Side chain replacements in a minibinder for an HPr domain

The target is the HPr domain of the multiphosphoryl transfer protein from Haemophilus influenzae. Its site is largely helical, with nonpolar side chains flanked by charged ones.

Target sequence: AIEAVFVIKNEQGLHARPSAILVNEVKKYNASVAVQNLDRNSQLVSAKSLMKIVALGVVKGTRLRFVATGEEAQQAIDGIGAVIESGLGE

Starting binder sequence: NPEYEFSPREERFLRGVERFYRPFMRIFRENGGFTPEQQRAFERFARRIDRAFEELMREKRRKLRRRAQ

Computed backbone of the complex, before any changes:
């Protein structure tokens, strides 16, 4: 499995709009991707589920741990990192 | 990046997700978590929302391809 931790920079966290952009990025890859909110000690949830990502309670500064498996697991992690760094459209 | 732009219909959907989520989080905060029944209800709603979102994004991608012609 490929794992990475990224810090969310969005002022209002992962409300529905930036979450949608993140989900759309994840879905580009042939990989299973899970995500958890490290600061809330959440369980891993599918990073392809808009509703579960919104429900993670992500605020500015939250550390998100992504776990990817599958053919394009590394590419998924790289893409996720890039869209988070770009600000998820904000 | 046109993938980061959402139509008024898509924006309404996204706002609806947040409105729908708010009552679940109120229950979560007040009770210190979900009961198993509440978790199952949340999972059912999440599946419905996720399917609707997937369909909406398929339509969005089709429309973007047509505009690029």
């Amino acid at each position: 499995a490929i794992e990475a931790v990224f810090v969310i920079k969005n002022e209002q966290g992962l409300h529905a709009r930036p979450s949608a952009i993140l989900v759309n990025e994840v879905k580009k890859y042939n990989a299973s991707v899970a995500v958890q909110n490290l600061d809330r000690n959440s369980q891993l949830v599918s990073a392809k589920s808009l509703m579960k990502i919104v429900a993670l309670g992500v605020v500015k500064g939250t550390r998100l741990r992504f776990v990817a498996t599958g053919e394009e697991a590394q590419q998924a992690i790289d893409g996720i990192g890039a869209v988070i760094e770009s600000g998820l459209g904000e | 990046n046109p993938e980061y732009e959402f139509s008024p219909r898509e924006e309404r959907f996204l706002r609806g997700v947040e409105r729908f989520y708010r009552p679940f989080m109120r229950i979560f905060r007040e009770n210190g978590g979900f009961t198993p029944e509440q978790q199952r209800a949340f999972e059912r709603f999440a599946r419905r929302i996720d399917r609707a979102f997937e369909e909406l994004m398929r339509e969005k991608r089709r429309k973007l391809r047509r505009r690029a012609q």

The binder has 69 residues. Its opening loop lies against target R17 and I21, its first helix runs past target A16 toward M51, and its second helix meets target S49, L50 and M51. All structures and binding effects here come from computer prediction, with no laboratory measurement behind them. Each candidate is made from the parent sequence, the best design so far, and compared with it.

If we swap in Y to N at position 4, F to A at position 45 and K to H at position 60, does the binder hold on any differently? Not really; predicted binding is about the same, and the parent sequence stays. In the loop, N4 keeps the backbone hydrogen bond to target R17 and the contact with I21, but no longer reaches G89. Binder positions 45 and 60, in the second helix, make no lasting contact before or after.

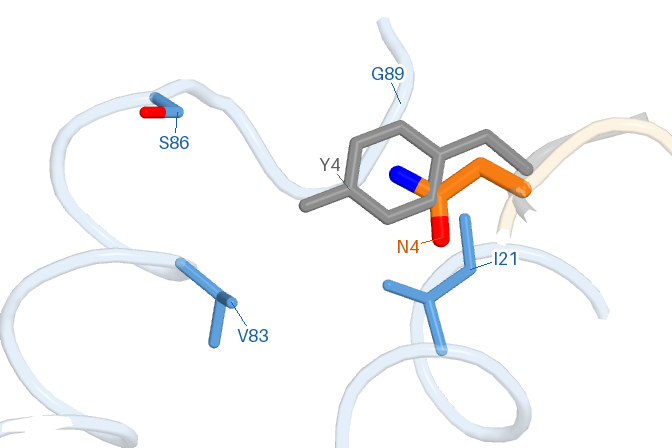
Y to N at position 4, with the old side chain in gray, the new one in orange and target I21, V83, S86 and G89 in blue. Dashes in these pictures mark polar contacts in a single prediction; the text goes by what most predictions agree on, which may be fewer bonds.

Is E to D at position 18 with F to P at position 53 a downgrade? Yes, a large predicted one. Binder D18 keeps the glutamate's hydrogen bonds to target H15 and the A16 backbone. P53, however, loses the ring's contacts with target A20, V23 and L50. Proline also tends to disrupt helices, making it the likelier cause.

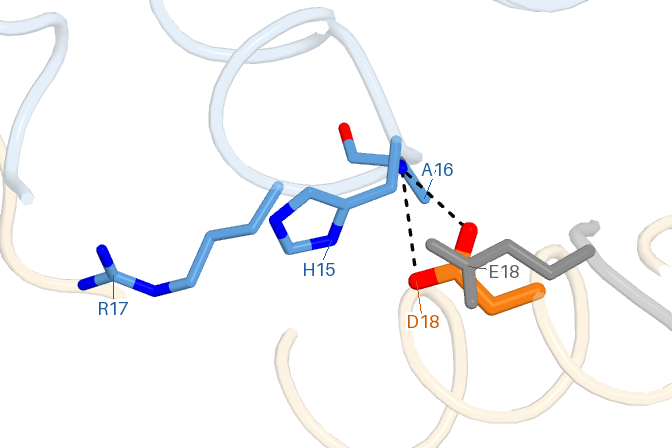
E to D at position 18, beside target H15, A16 and R17.

Would A to W at position 46 and I to Y at position 49 leave binding unaffected? No, predicted binding drops. Both second-helix positions still touch target M51, but binder Y21 and F42 lose their contacts with it. Two bulky rings may crowd the side chains gathered around this methionine.

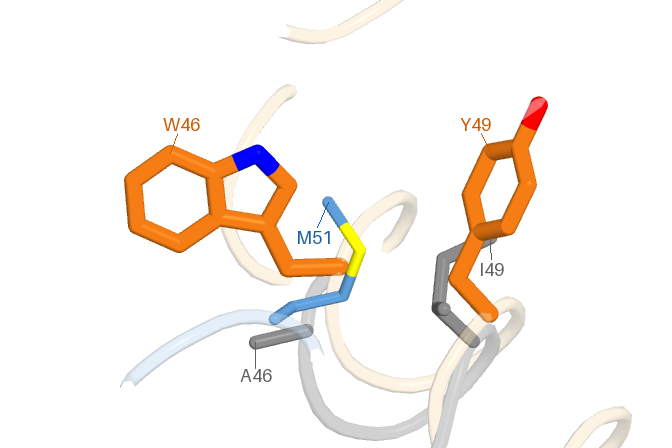
A to W at position 46 and I to Y at position 49, with target M51.

Does the binder's hold change with E to Y at position 3 and F to S at position 6? Yes, it is predicted to weaken greatly. The loop trades a salt bridge to target K28 for a glancing contact with I21. Binder S6 hydrogen bonds to target R17, where F6 rested against both R17 and I21. That polar link probably cannot repay the lost charge pair and nonpolar cover.

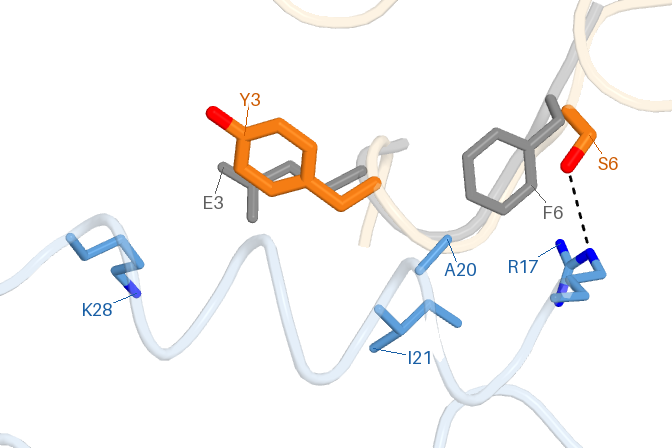
F to S at position 6 and E to Y at position 3, with target R17, A20, I21 and K28.

Should M to V at position 25 with D to Q at position 50 count as a downgrade? Yes, modelled binding is weaker. Binder M25 only grazes target R40 and A55, and valine makes no lasting contact. Binder D50 hydrogen bonds to target S49 and the backbone of L50 and M51, whereas glutamine bonds to the backbone of K48 and L50. A short, negative side chain is well suited to the exposed backbone at the start of a helix, which may be what matters here.

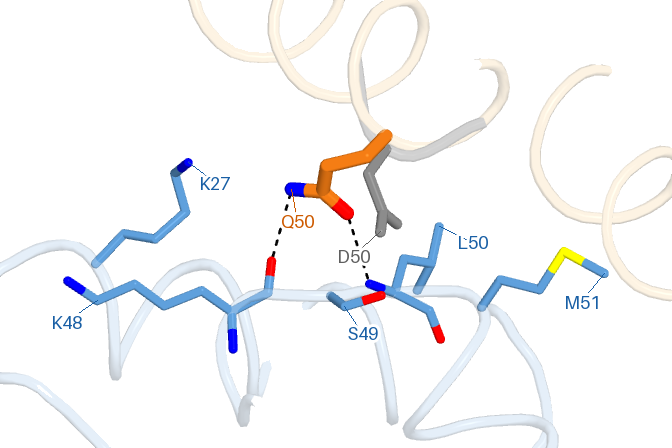
D to Q at position 50, with target K27, K48, S49, L50 and M51.

Is binding unaffected by Y to N at position 4, E to F at position 11 and D to M at position 50? No, predicted binding falls sharply. The binder cannot be placed reliably, so its new contacts are unknown. Chemically, phenylalanine cannot reproduce binder E11's salt bridge to target R17, nor methionine the hydrogen bonds of binder D50.

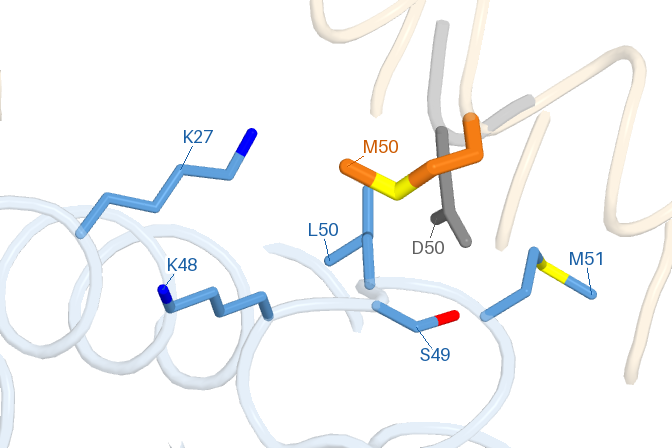
D to M at position 50, with target K27, K48, S49, L50 and M51.

With D to H at position 50 and F to M at position 53, does the binder hold on differently? Yes, its predicted hold is far weaker, and again no dependable arrangement emerges. Disturbing both the hydrogen bonds around target S49 and the ring against target A20, V23 and L50 may leave the second helix without an anchor.

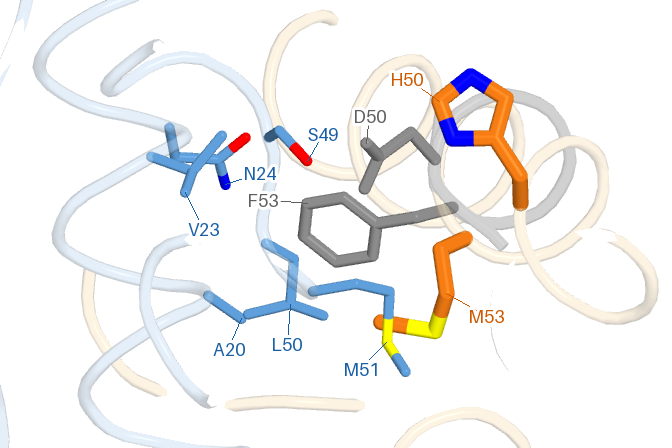
F to M at position 53 and D to H at position 50, with target A20, V23, N24, S49, L50 and M51.

Is E to Y at position 3 with M to N at position 57 a step down from the parent sequence? Yes, a predicted downgrade. Binder Y3 leans on target N24, and binder N57 hydrogen bonds to that same residue, which methionine simply touched. The salt bridge to target K28 disappears, as in the earlier Y3 candidate, and is a plausible shared cost.

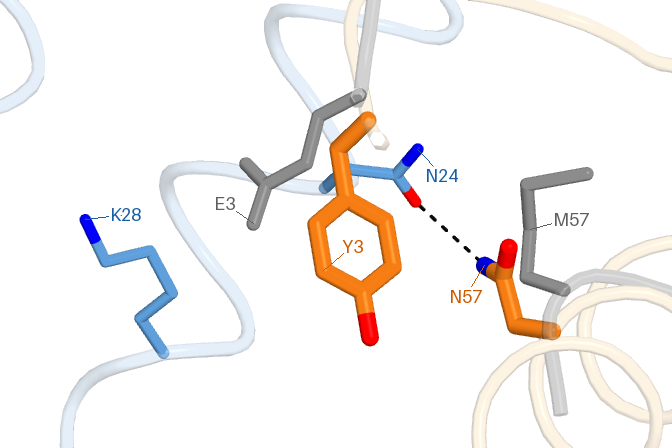
E to Y at position 3 and M to N at position 57, with target N24 and K28.

Is it true that E to D at position 18 and F to A at position 45 leave binding unchanged? No, predicted binding rises, and this candidate becomes the parent sequence. Binder D18 keeps its grip on target A16, though not the hydrogen bond to H15, while position 45 stays off the interface. Binder F20 and D50 gain side chain contact with target M51, and binder E43 loses its salt bridge to target K52. A closer fit around M51 may help, but the same gains accompanied no improvement in the first candidate, so the contacts do not fully explain this one.

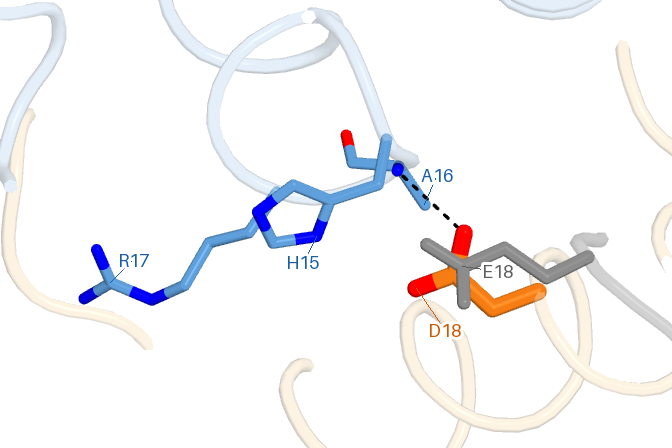
E to D at position 18, near target H15, A16 and R17.

If we swap in R to E at position 22 and D to M at position 50, does the hold change? Yes, it is predicted to loosen. Binder position 22 has no consistent partner on the target either way. Binder M50 lies against target S49, L50 and M51 without the aspartate's hydrogen bonds, suggesting that filling this space is not enough.

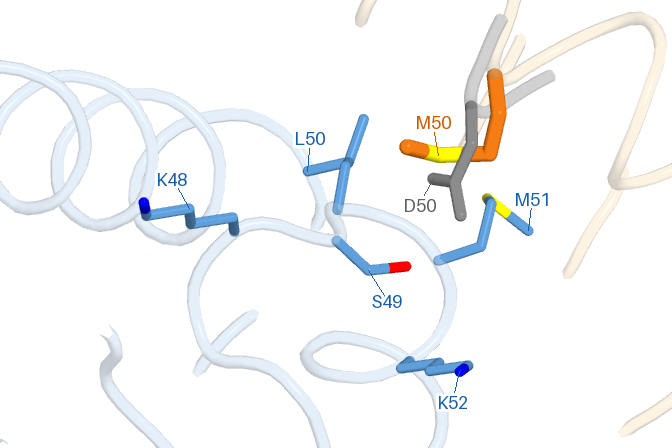
D to M at position 50, with target K48, S49, L50, M51 and K52.

Are Y to F at position 4, F to I at position 20 and I to V at position 49 together a downgrade? No, they are a predicted upgrade, and all three enter the parent sequence. Binder F4 keeps the tyrosine's contacts and adds target V83. The smaller I20 and V49 still meet target M51, now joined by binder F24. Trimming may let the helices settle around the methionine, though no single replacement can take the credit.

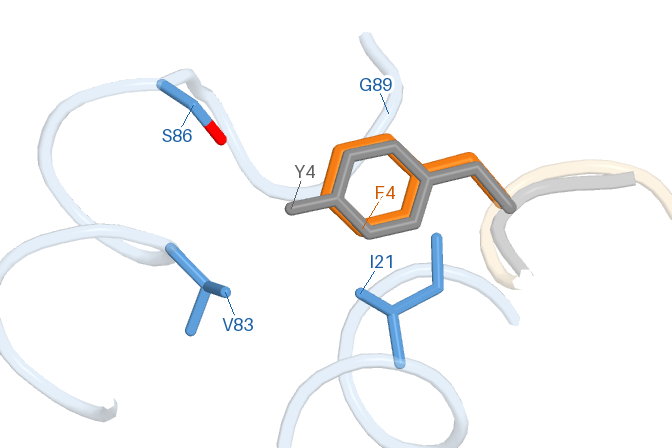
Y to F at position 4, with target I21, V83, S86 and G89.

Would E to V at position 5 and F to D at position 28 leave binding as it is? Yes, it is essentially unaffected in the prediction, and neither is kept. Binder E5 only brushes target R17, and V5 has no lasting contact. Position 28 has none with either side chain, so there seems little to lose.

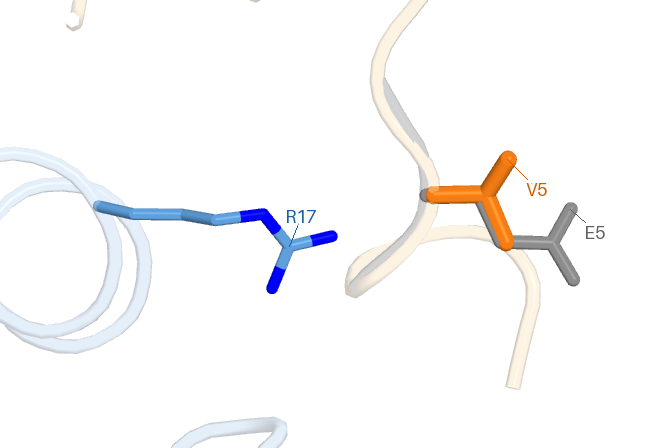
E to V at position 5, with target R17.

Does F to D at position 28 with K to E at position 63 alter the binder's hold? Not really; it is computed to be much as before, and the parent sequence stands. Neither helical position engages the target before or after, which probably explains why the added negative charge is tolerated.

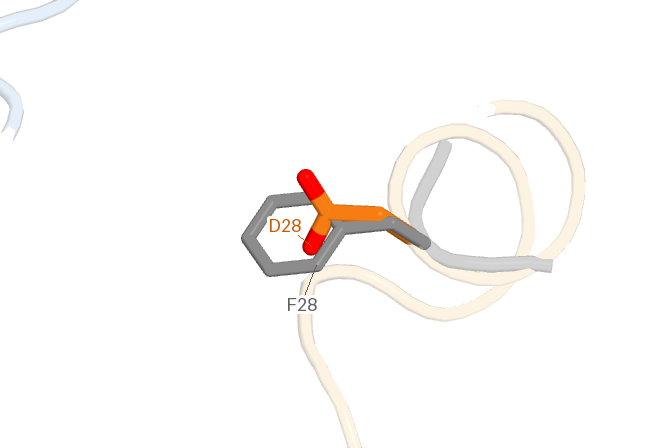
F to D at position 28, with no target residue near enough to draw.

Should E to D at position 3, F to K at position 24 and F to A at position 53 be considered a downgrade? Yes, expected binding is weaker. Binder D3 preserves the salt bridge to target K28 and, like the glutamate, sits near the negative target E25. Binder K24 loses target M51, while A53 loses target A20 and V23 and scarcely reaches L50. The missing rings are the likelier cause.

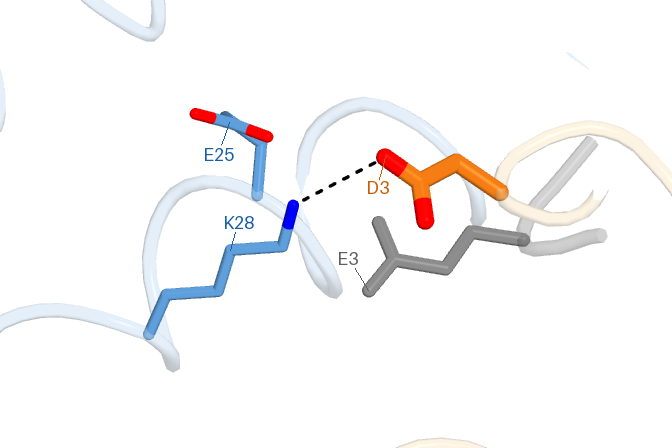
E to D at position 3, with target E25 and K28.

Is binding unchanged by Y to A at position 21 and F to D at position 28? No, predicted binding rises slightly, and both are carried into the parent sequence. Binder A21 still touches target M51, binder M25 takes over the contact with target V54, and binder D28 now forms a salt bridge with target R40. Since the earlier D28 candidates were neutral, removing the tyrosine may be what lets this part of the first helix approach.

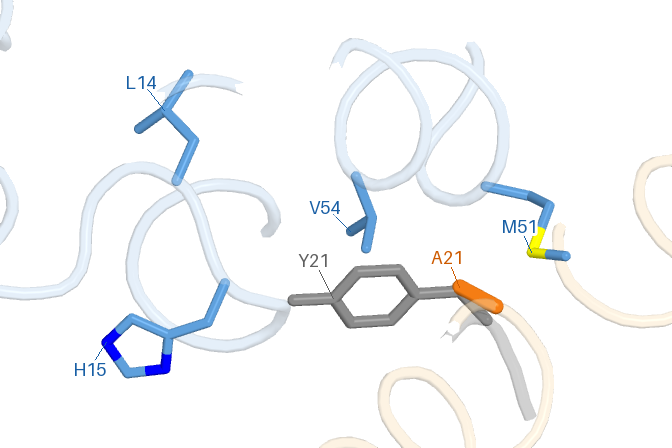
Y to A at position 21, with target L14, H15, M51 and V54.

If we introduce E to N at position 11 and I to P at position 20, does the binder hold on differently? Yes, it loses hold in the prediction. Binder N11 gives up the salt bridge to target R17, and P20 hardly reaches target M51. Binder D18 also lets go of target A16, perhaps because proline distorts the first helix.

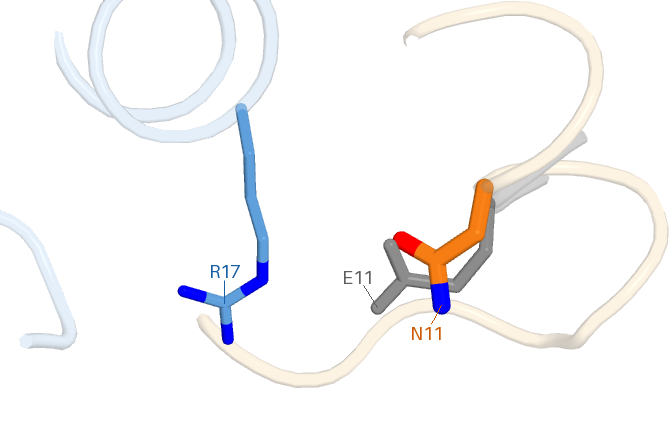
E to N at position 11, with target R17.

Is F to H at position 4 with L to Y at position 14 a downgrade? No, it is predicted to be a lateral move, and the parent sequence stays. Binder Y14 covers target A16, R17 and A20 as leucine did, while H4 retains only target I21. The salt bridges to target K28 and R40 vanish, and one appears between binder E54 and target K27, possibly offsetting part of the loss.

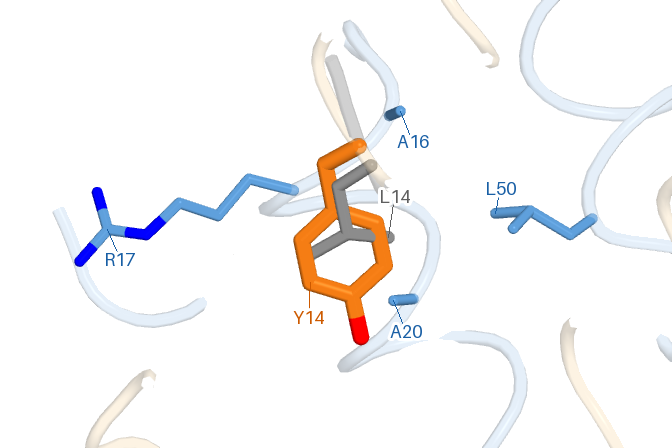
L to Y at position 14, with target A16, R17, A20 and L50.

The best design overall is the candidate that introduced A21 alongside D28. It also carries F4, D18, I20, A45 and V49, and is predicted to bind far better than the start, with a confidently modelled interface.

Final binder sequence: NPEFEFSPREERFLRGVDRIARPFMRIDRENGGFTPEQQRAFERAARRVDRAFEELMREKRRKLRRRAQ

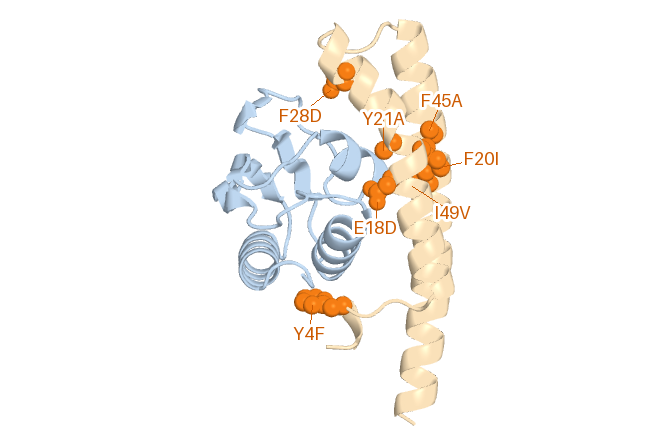
The whole final complex, with the target in pale blue, the binder in pale orange and side chains that differ from the start as orange spheres.

The predictions favor a second helix anchored by aspartate at position 50, which hydrogen bonds to target S49 and the backbone of L50 and M51, and by phenylalanine at position 53, which covers target A20, V23 and L50. Every candidate that replaces either fares worse, although always with other replacements present. Around target M51, they favor small or medium nonpolar side chains at binder positions 20, 21, 46 and 49, bordered by the rings of F24 and F42.

Elsewhere, the favored binder lays aromatic residues at positions 4 and 6 against target I21 and places aspartate at position 18 by the target A16 backbone. Acidic residues at positions 3 and 11 pair with target K28 and R17, with a less certain contribution from position 28 and target R40. The predictions argue against proline within either helix, large rings at positions 46 and 49 together, and trading the contacting rings at positions 6, 24 and 53 for small or polar side chains.